# Side-chain requirements of a nanobody against a phage VRR-NUC protein

The target is a VRR-NUC domain-containing protein from unclassified Caudoviricetes. The site is largely helical, with strand and loop contributions, and mixes basic side chains with exposed hydrophobic ones. All structures and binding effects described here are computed, and none is measured.

Target sequence: MRAFKVLLYLPLEATIMLERDVVKSIMNMLKKEYPGFWFKTHGGPFQIAGLPDILGCHKGKFIGIEVKLPGKEKNLTQKQKDIINKINLAGGIAFMATSAEYTRRRLHEKFRKTPTIPRRTRRSV

Starting nanobody: QVQLVESGGGLVQAGGSLRLSCAASRRLDNLDAMAWFRQAPGKEREFVAKIELVDGTTTYGDSVKGRFTISRDNAEYLVYLQMDSLKPEDTAVYYCAASYFPFGPLDEDDVVYWGQGTQVTVSS

Numbering is sequential along each chain, without an antibody scheme. Initially, binder CDR3 sets Tyr100 against target Asn88, Phe101 against target Leu76, Lys81, Ile84 and Asn85, and Phe103 against target Glu73 and Met96. Binder Asp110 and Asp32 form salt bridges with target Lys81 and Arg106, respectively. Binder Val54 rests on target Arg105 and Arg106, while binder Asp29 and Asn30 share backbone hydrogen bonds with target Lys110.

Each mutant carries substitutions in the binder and is built from, and compared with, the current lead.

## CDR1 and the CDR3 aromatics

The mutant p.Asn30Asp/p.Phe101Leu is predicted to destabilize the complex. It yields no reliable pose, so its contacts are unknown. Leucine may fill the ring's site less fully, but the added charge could also matter.

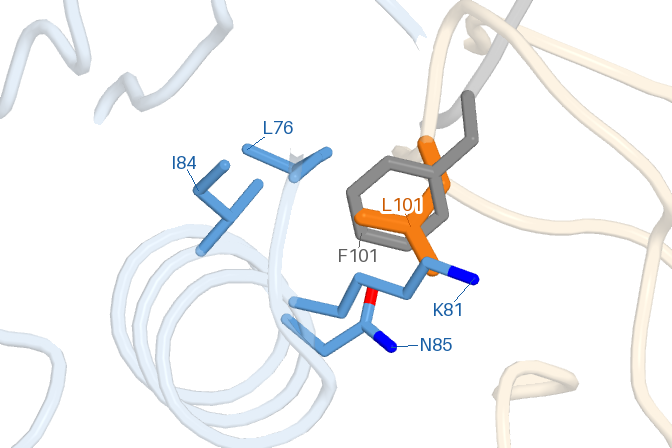
Binder p.Phe101Leu beside target Leu76, Lys81, Ile84 and Asn85, with the old side chain gray, the new orange and the target blue. The close-ups each come from a single predicted structure, whose polar contacts are dashed; some don't hold up in repeat predictions, and the text doesn't count them.

With p.Asn30Arg/p.Phe101Trp, predicted binding is reduced. The placement is uncertain, although arginine could be repelled by target Lys110, and tryptophan may be too bulky for the phenylalanine site.

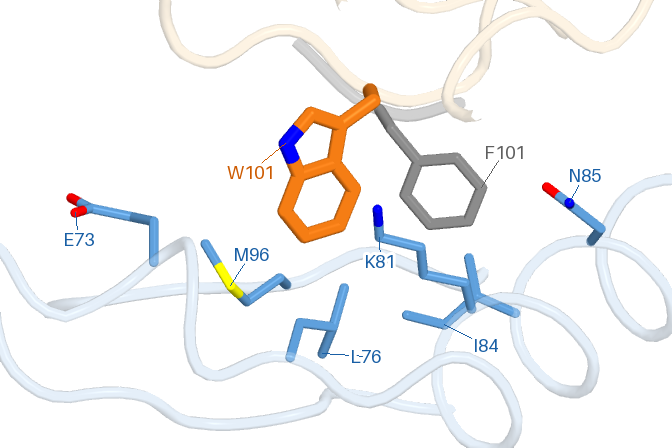
Binder p.Phe101Trp near target Leu76, Lys81, Ile84 and Met96.

For p.Asp32Leu/p.Asp110Gln, the modelled interface deteriorates. No dependable structure emerges, but neither neutral side chain can maintain the former salt bridges to target Arg106 and Lys81, a plausible cause.

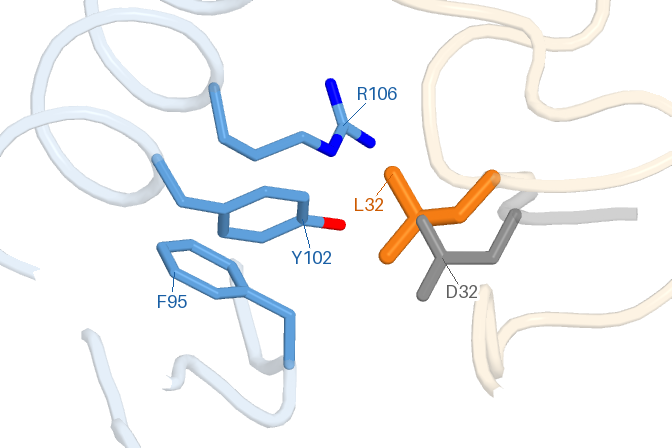
Binder p.Asp32Leu with target Phe95, Tyr102 and Arg106.

The substitution p.Asp32Glu leaves predicted binding essentially unchanged and is not retained. Glutamate preserves the charge that pairs with target Arg106, although the pose is too uncertain to confirm a bridge.

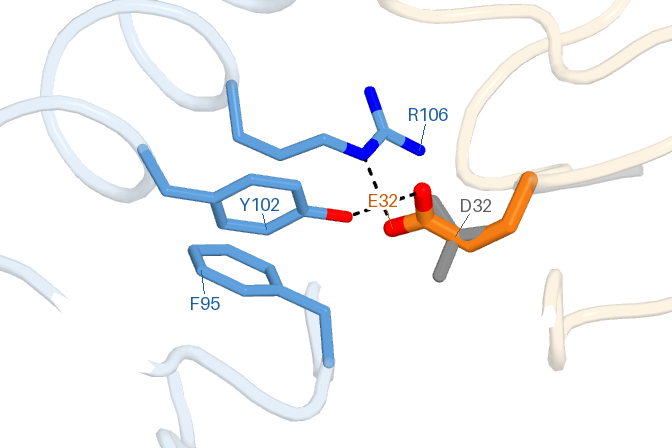
Binder p.Asp32Glu with target Phe95, Tyr102 and Arg106.

In p.Asn30Gly/p.Tyr100Phe, predicted binding stays about level. Contacts cannot be assigned, but losing the amide near target Lys110 and the hydroxyl from the ring on target Asn88 seems jointly tolerated. Neither substitution is kept.

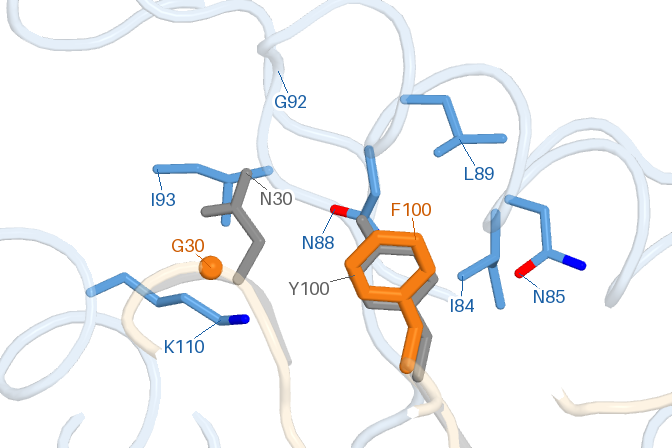
Binder p.Asn30Gly/p.Tyr100Phe with target Asn85, Asn88, Leu89 and Lys110.

The pair p.Phe101Ser/p.Phe103Ser reduces predicted binding. The model settles on no pose; small polar serines presumably cannot cover the surface around target Leu76, Ile84 and Met96 as two rings do.

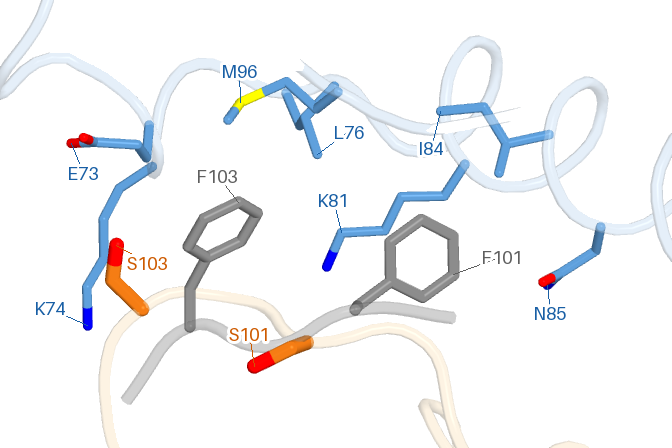
Binder p.Phe101Ser/p.Phe103Ser laid onto the earlier pose, near target Leu76, Ile84 and Met96.

Introducing p.Tyr100Asp/p.Phe103Leu is predicted to destabilize the complex. The geometry is unresolved, but removing the rings from target Asn88, Glu73 and Met96 probably costs packing. The starting design remains the current lead.

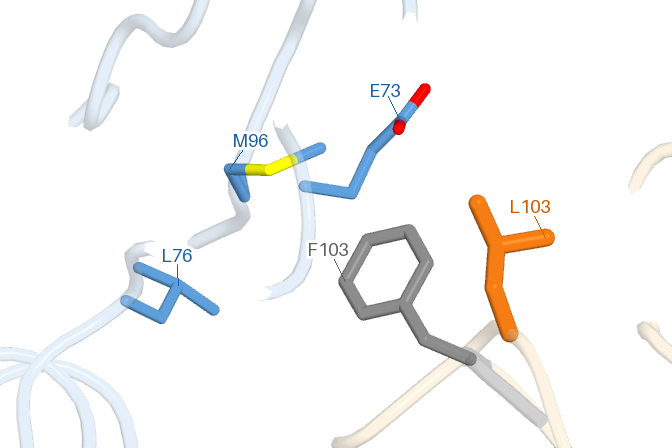
Binder p.Phe103Leu laid onto the earlier pose, near target Glu73, Leu76 and Met96.

With p.Leu31Phe/p.Tyr100Phe, the modelled interface improves, and this mutant becomes the current lead. The pose shifts, and binder Phe100 contacts target Asn85 and Leu89 as well as Asn88, a setting that may suit a less polar ring. Binder Phe103 reaches target Tyr102, while binder Pro105 and Asp110 gain a backbone hydrogen bond and a salt bridge, respectively, to target Lys74. Binder Phe31, like the leucine before it, only grazes target Lys110. However, p.Tyr100Phe brings no gain alongside p.Asn30Gly, so it cannot take sole credit.

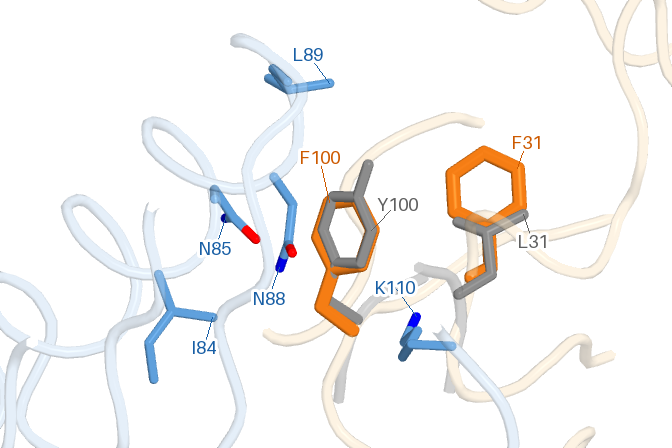
Binder p.Leu31Phe/p.Tyr100Phe with target Asn85, Asn88, Leu89 and Lys110.

## The binder loops around target Arg106 and Lys81

The single substitution p.Glu52Asp improves predicted binding and is carried forward. Glutamate has no persistent target contact, whereas aspartate forms a salt bridge with target Arg106. The shorter side chain apparently positions its carboxylate better. This seems to outweigh the loss of binder Asp32's packing on that arginine and binder Asp110's bridge to target Lys74.

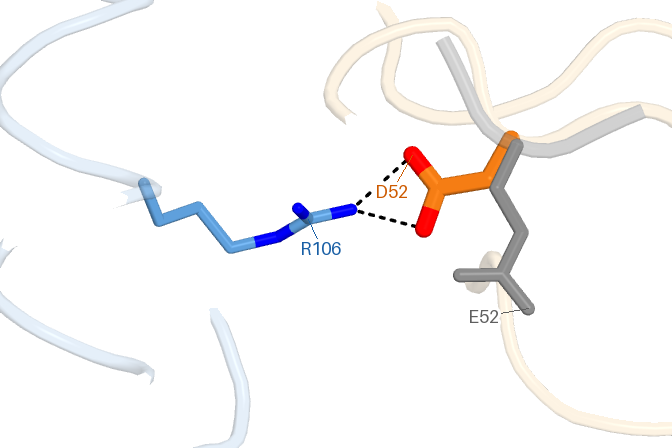
Binder p.Glu52Asp beside target Arg106.

For p.Asp29Ile/p.Asp52Gly, predicted binding is reduced. Binder position 29, unengaged in the current lead, gains packing on target Glu109 and a backbone hydrogen bond to target Arg106. Glycine, however, forfeits the salt bridge to that arginine, which may cost more. Binder Arg27 also approaches the like-charged target Arg112.

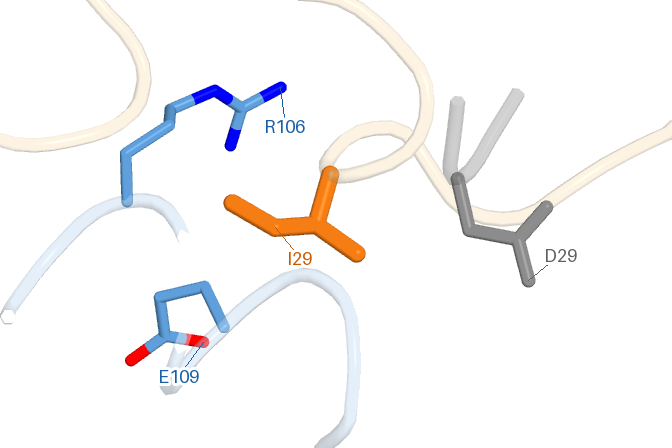
Binder p.Asp29Ile with target Arg106 and Glu109.

The mutant p.Asp29Glu/p.Phe103Trp has little effect on predicted binding and is not adopted. Binder position 29 remains unengaged. Tryptophan keeps the contacts with target Glu73 and Met96 and adds Tyr102, while binder Val112 leaves target Leu89. The site appears to accommodate a larger ring without net benefit.

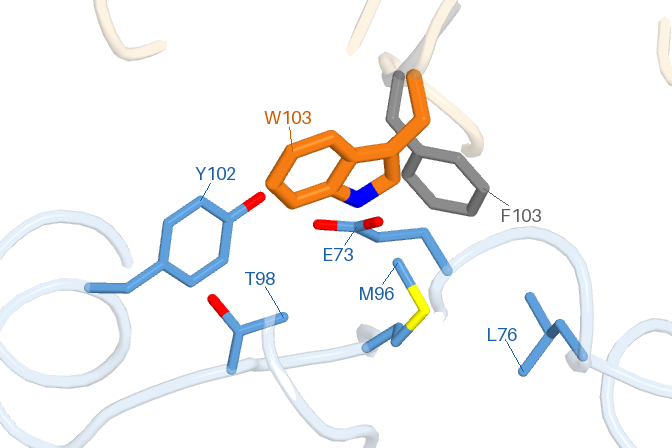
Binder p.Phe103Trp with target Glu73, Met96 and Tyr102.

With p.Asp55Gly/p.Asp110Leu, the modelled interface deteriorates. Binder position 55 is marginal before and after, but leucine replaces the salt bridge to target Lys81 with packing alone, probably a poor exchange. Binder Asn30 also loses its backbone hydrogen bond to target Lys110.

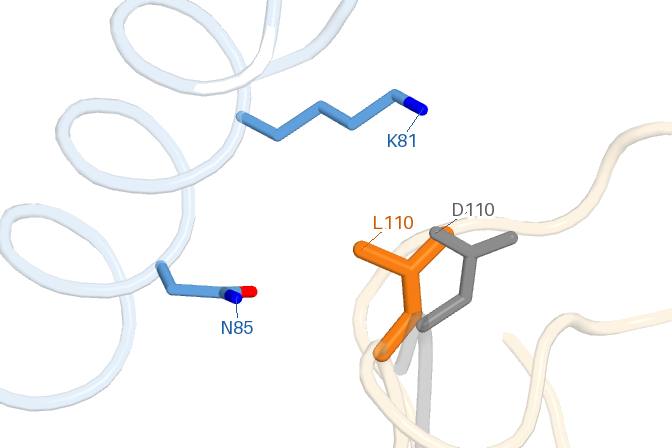
Binder p.Asp110Leu with target Lys81 and Asn85.

The combination p.Val54Trp/p.Pro102Glu is predicted to destabilize the complex. Tryptophan extends valine's contacts with target Arg106 and Glu109 to Lys110. Glutamate hydrogen-bonds to target Tyr102 and bridges to target Arg106, both of which proline merely brushes. Binder Asp32, however, loses its own bridge to that arginine. Competing carboxylates, tryptophan's bulk or a more flexible CDR3 could be responsible; the contacts do not settle it.

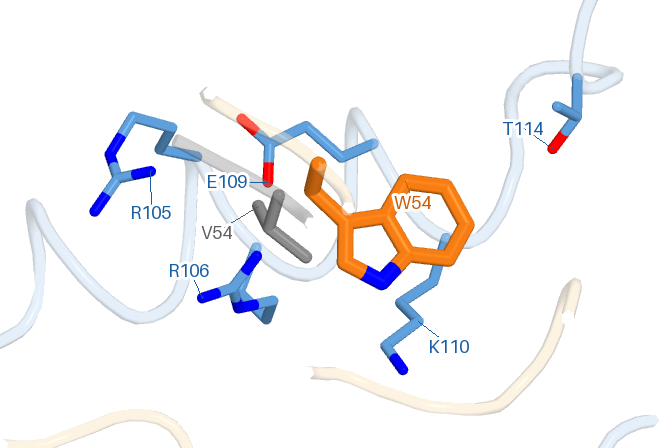
Binder p.Val54Trp with target Arg105, Arg106, Glu109 and Lys110.

In p.Asn30Ser/p.Phe101Asn, predicted binding is reduced. Serine preserves the backbone hydrogen bond to target Lys110. Binder Asn101, by contrast, only skims target Lys81 and abandons the ring's contacts with target Leu76, Ile84 and Asn85, making lost hydrophobic burial the likelier explanation.

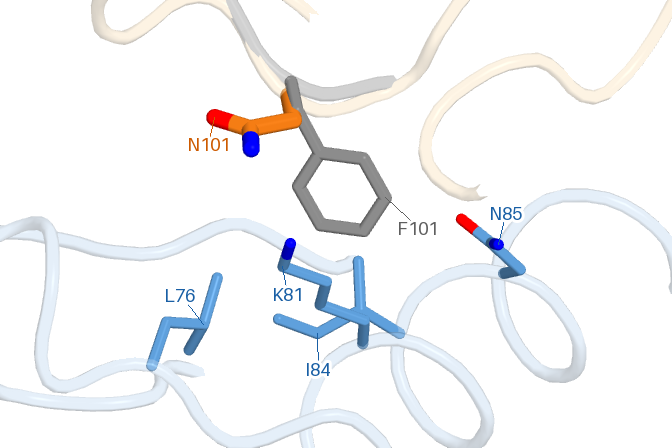
Binder p.Phe101Asn with target Leu76, Lys81, Ile84 and Asn85.

## CDR1 and CDR2 along the target's basic helix

The mutant p.Arg27Met/p.Asp55Gln causes the modelled interface to deteriorate. Neither residue at binder position 27 holds a target contact. Glutamine exchanges a glancing contact with target Arg105 for packing on target Tyr102, but binder Asp52 loses its bridge to target Arg106 and binder Val54 leaves target Glu109. These indirect losses may dominate.

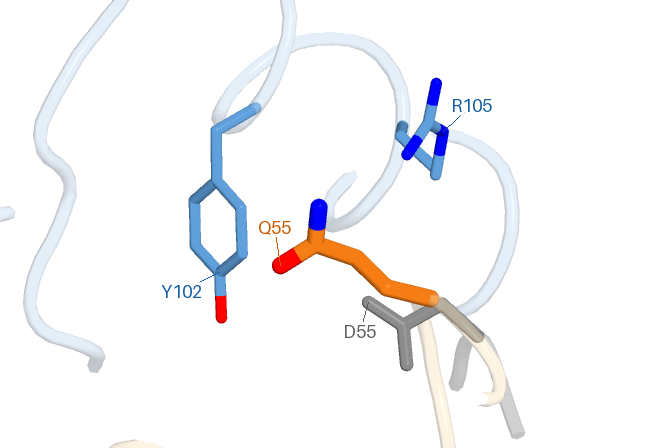
Binder p.Asp55Gln with target Tyr102 and Arg105.

With p.Phe31Trp/p.Asp52Tyr, predicted binding is greatly reduced. No trustworthy pose remains. Tyrosine removes the carboxylate paired with target Arg106, and together with a larger ring near target Lys110 it may crowd the loops. The current lead is still the one established by p.Glu52Asp.

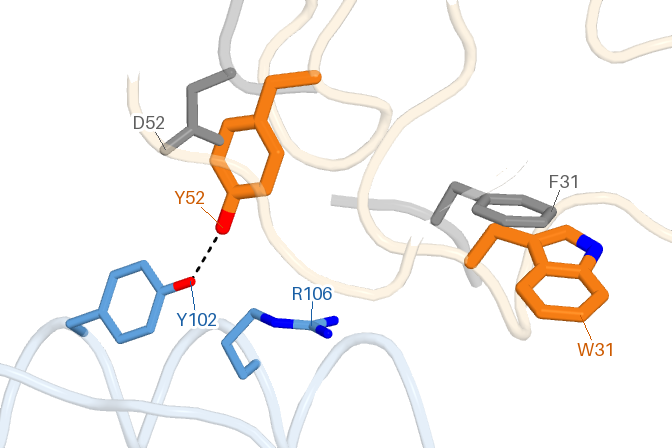
Binder p.Phe31Trp/p.Asp52Tyr with target Tyr102 and Arg106.

The pair p.Asn30Ile/p.Val54Leu is predicted to stabilize the complex, and both substitutions are retained. Isoleucine gives up the backbone hydrogen bond to target Lys110, but leucine adds target Arg105 to valine's contacts with Arg106 and Glu109. Its extra reach may suit the aliphatic stems of these charged residues. Binder Asp107 and Asp110 also gain bridges to target Lys74, so the benefit may be distributed.

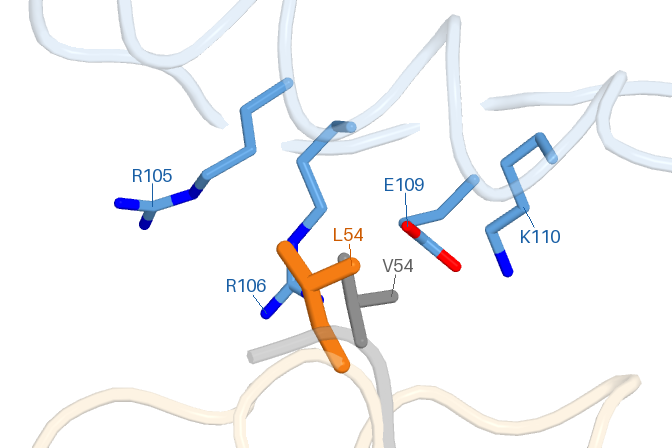
Binder p.Val54Leu with target Arg105, Arg106, Glu109 and Lys110.

For p.Asp29Ser/p.Leu53Thr, predicted binding is improved, and the mutant becomes the current lead. Binder position 29 stays peripheral, whereas threonine replaces an unengaged leucine and hydrogen-bonds to target Arg106. Binder Leu54 also reaches target Tyr102. These gains may offset lost contacts with target Lys74 and Asn85, and the approach of binder Arg27 and Glu76 to the like-charged target Arg112 and Glu109, respectively. Neither substitution is tested alone.

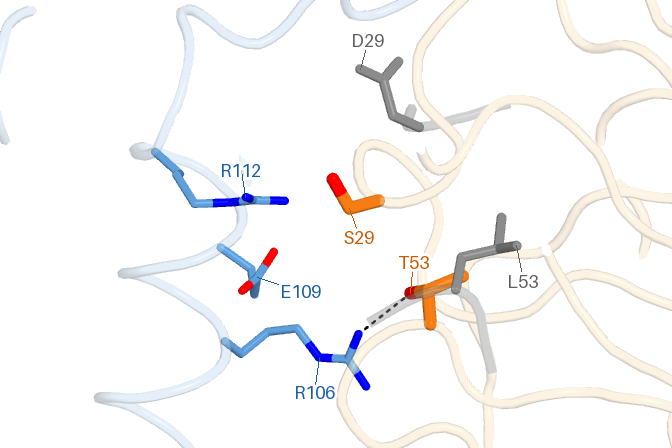
Binder p.Asp29Ser/p.Leu53Thr with target Arg106, Glu109 and Arg112.

## The interface as a whole

The best design overall is p.Asp29Ser/p.Asn30Ile/p.Leu31Phe/p.Glu52Asp/p.Leu53Thr/p.Val54Leu/p.Tyr100Phe. Its interface is confidently modelled, and predicted binding is greatly improved over the start.

Final nanobody: QVQLVESGGGLVQAGGSLRLSCAASRRLSIFDAMAWFRQAPGKEREFVAKIDTLDGTTTYGDSVKGRFTISRDNAEYLVYLQMDSLKPEDTAVYYCAASFFPFGPLDEDDVVYWGQGTQVTVSS

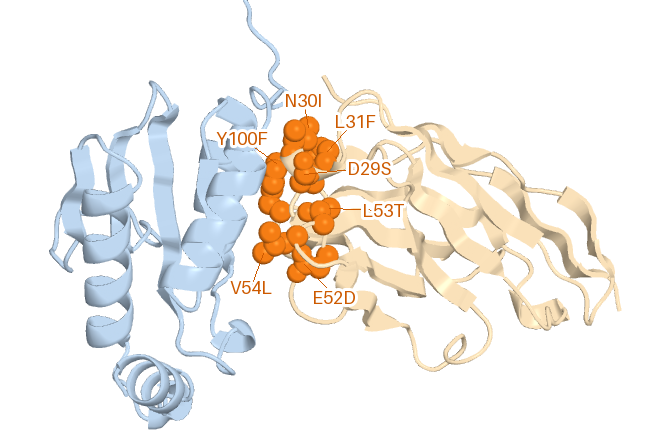
The final complex, with the target pale blue, the binder pale orange and side chains that differ from the start as orange spheres.

The predictions favor a binder that surrounds target Arg106 with short polar side chains: carboxylates at binder positions 32 and 52, with aspartate preferred at 52, and a hydrogen-bonding threonine at 53. Beside them, a medium-sized aliphatic residue such as binder Leu54 covers target Tyr102, Arg105, Arg106 and Glu109.

In CDR3, they favor aromatic packing, with binder Phe100 on target Asn88 and Leu89, binder Phe101 among target Leu76, Lys81, Ile84 and Asn85, and phenylalanine or tryptophan at binder position 103 over target Met96. Binder Asp110 supplies the countercharge for target Lys81.

Although the evidence comes mostly from paired substitutions, the predictions argue against neutralizing binder positions 32, 52 or 110, replacing binder Phe101, removing the neighboring rings, or placing bulky aromatics at binder positions 52 and 54. Added contacts tend not to improve predicted binding when they come at the cost of a salt bridge to target Arg106 or Lys81.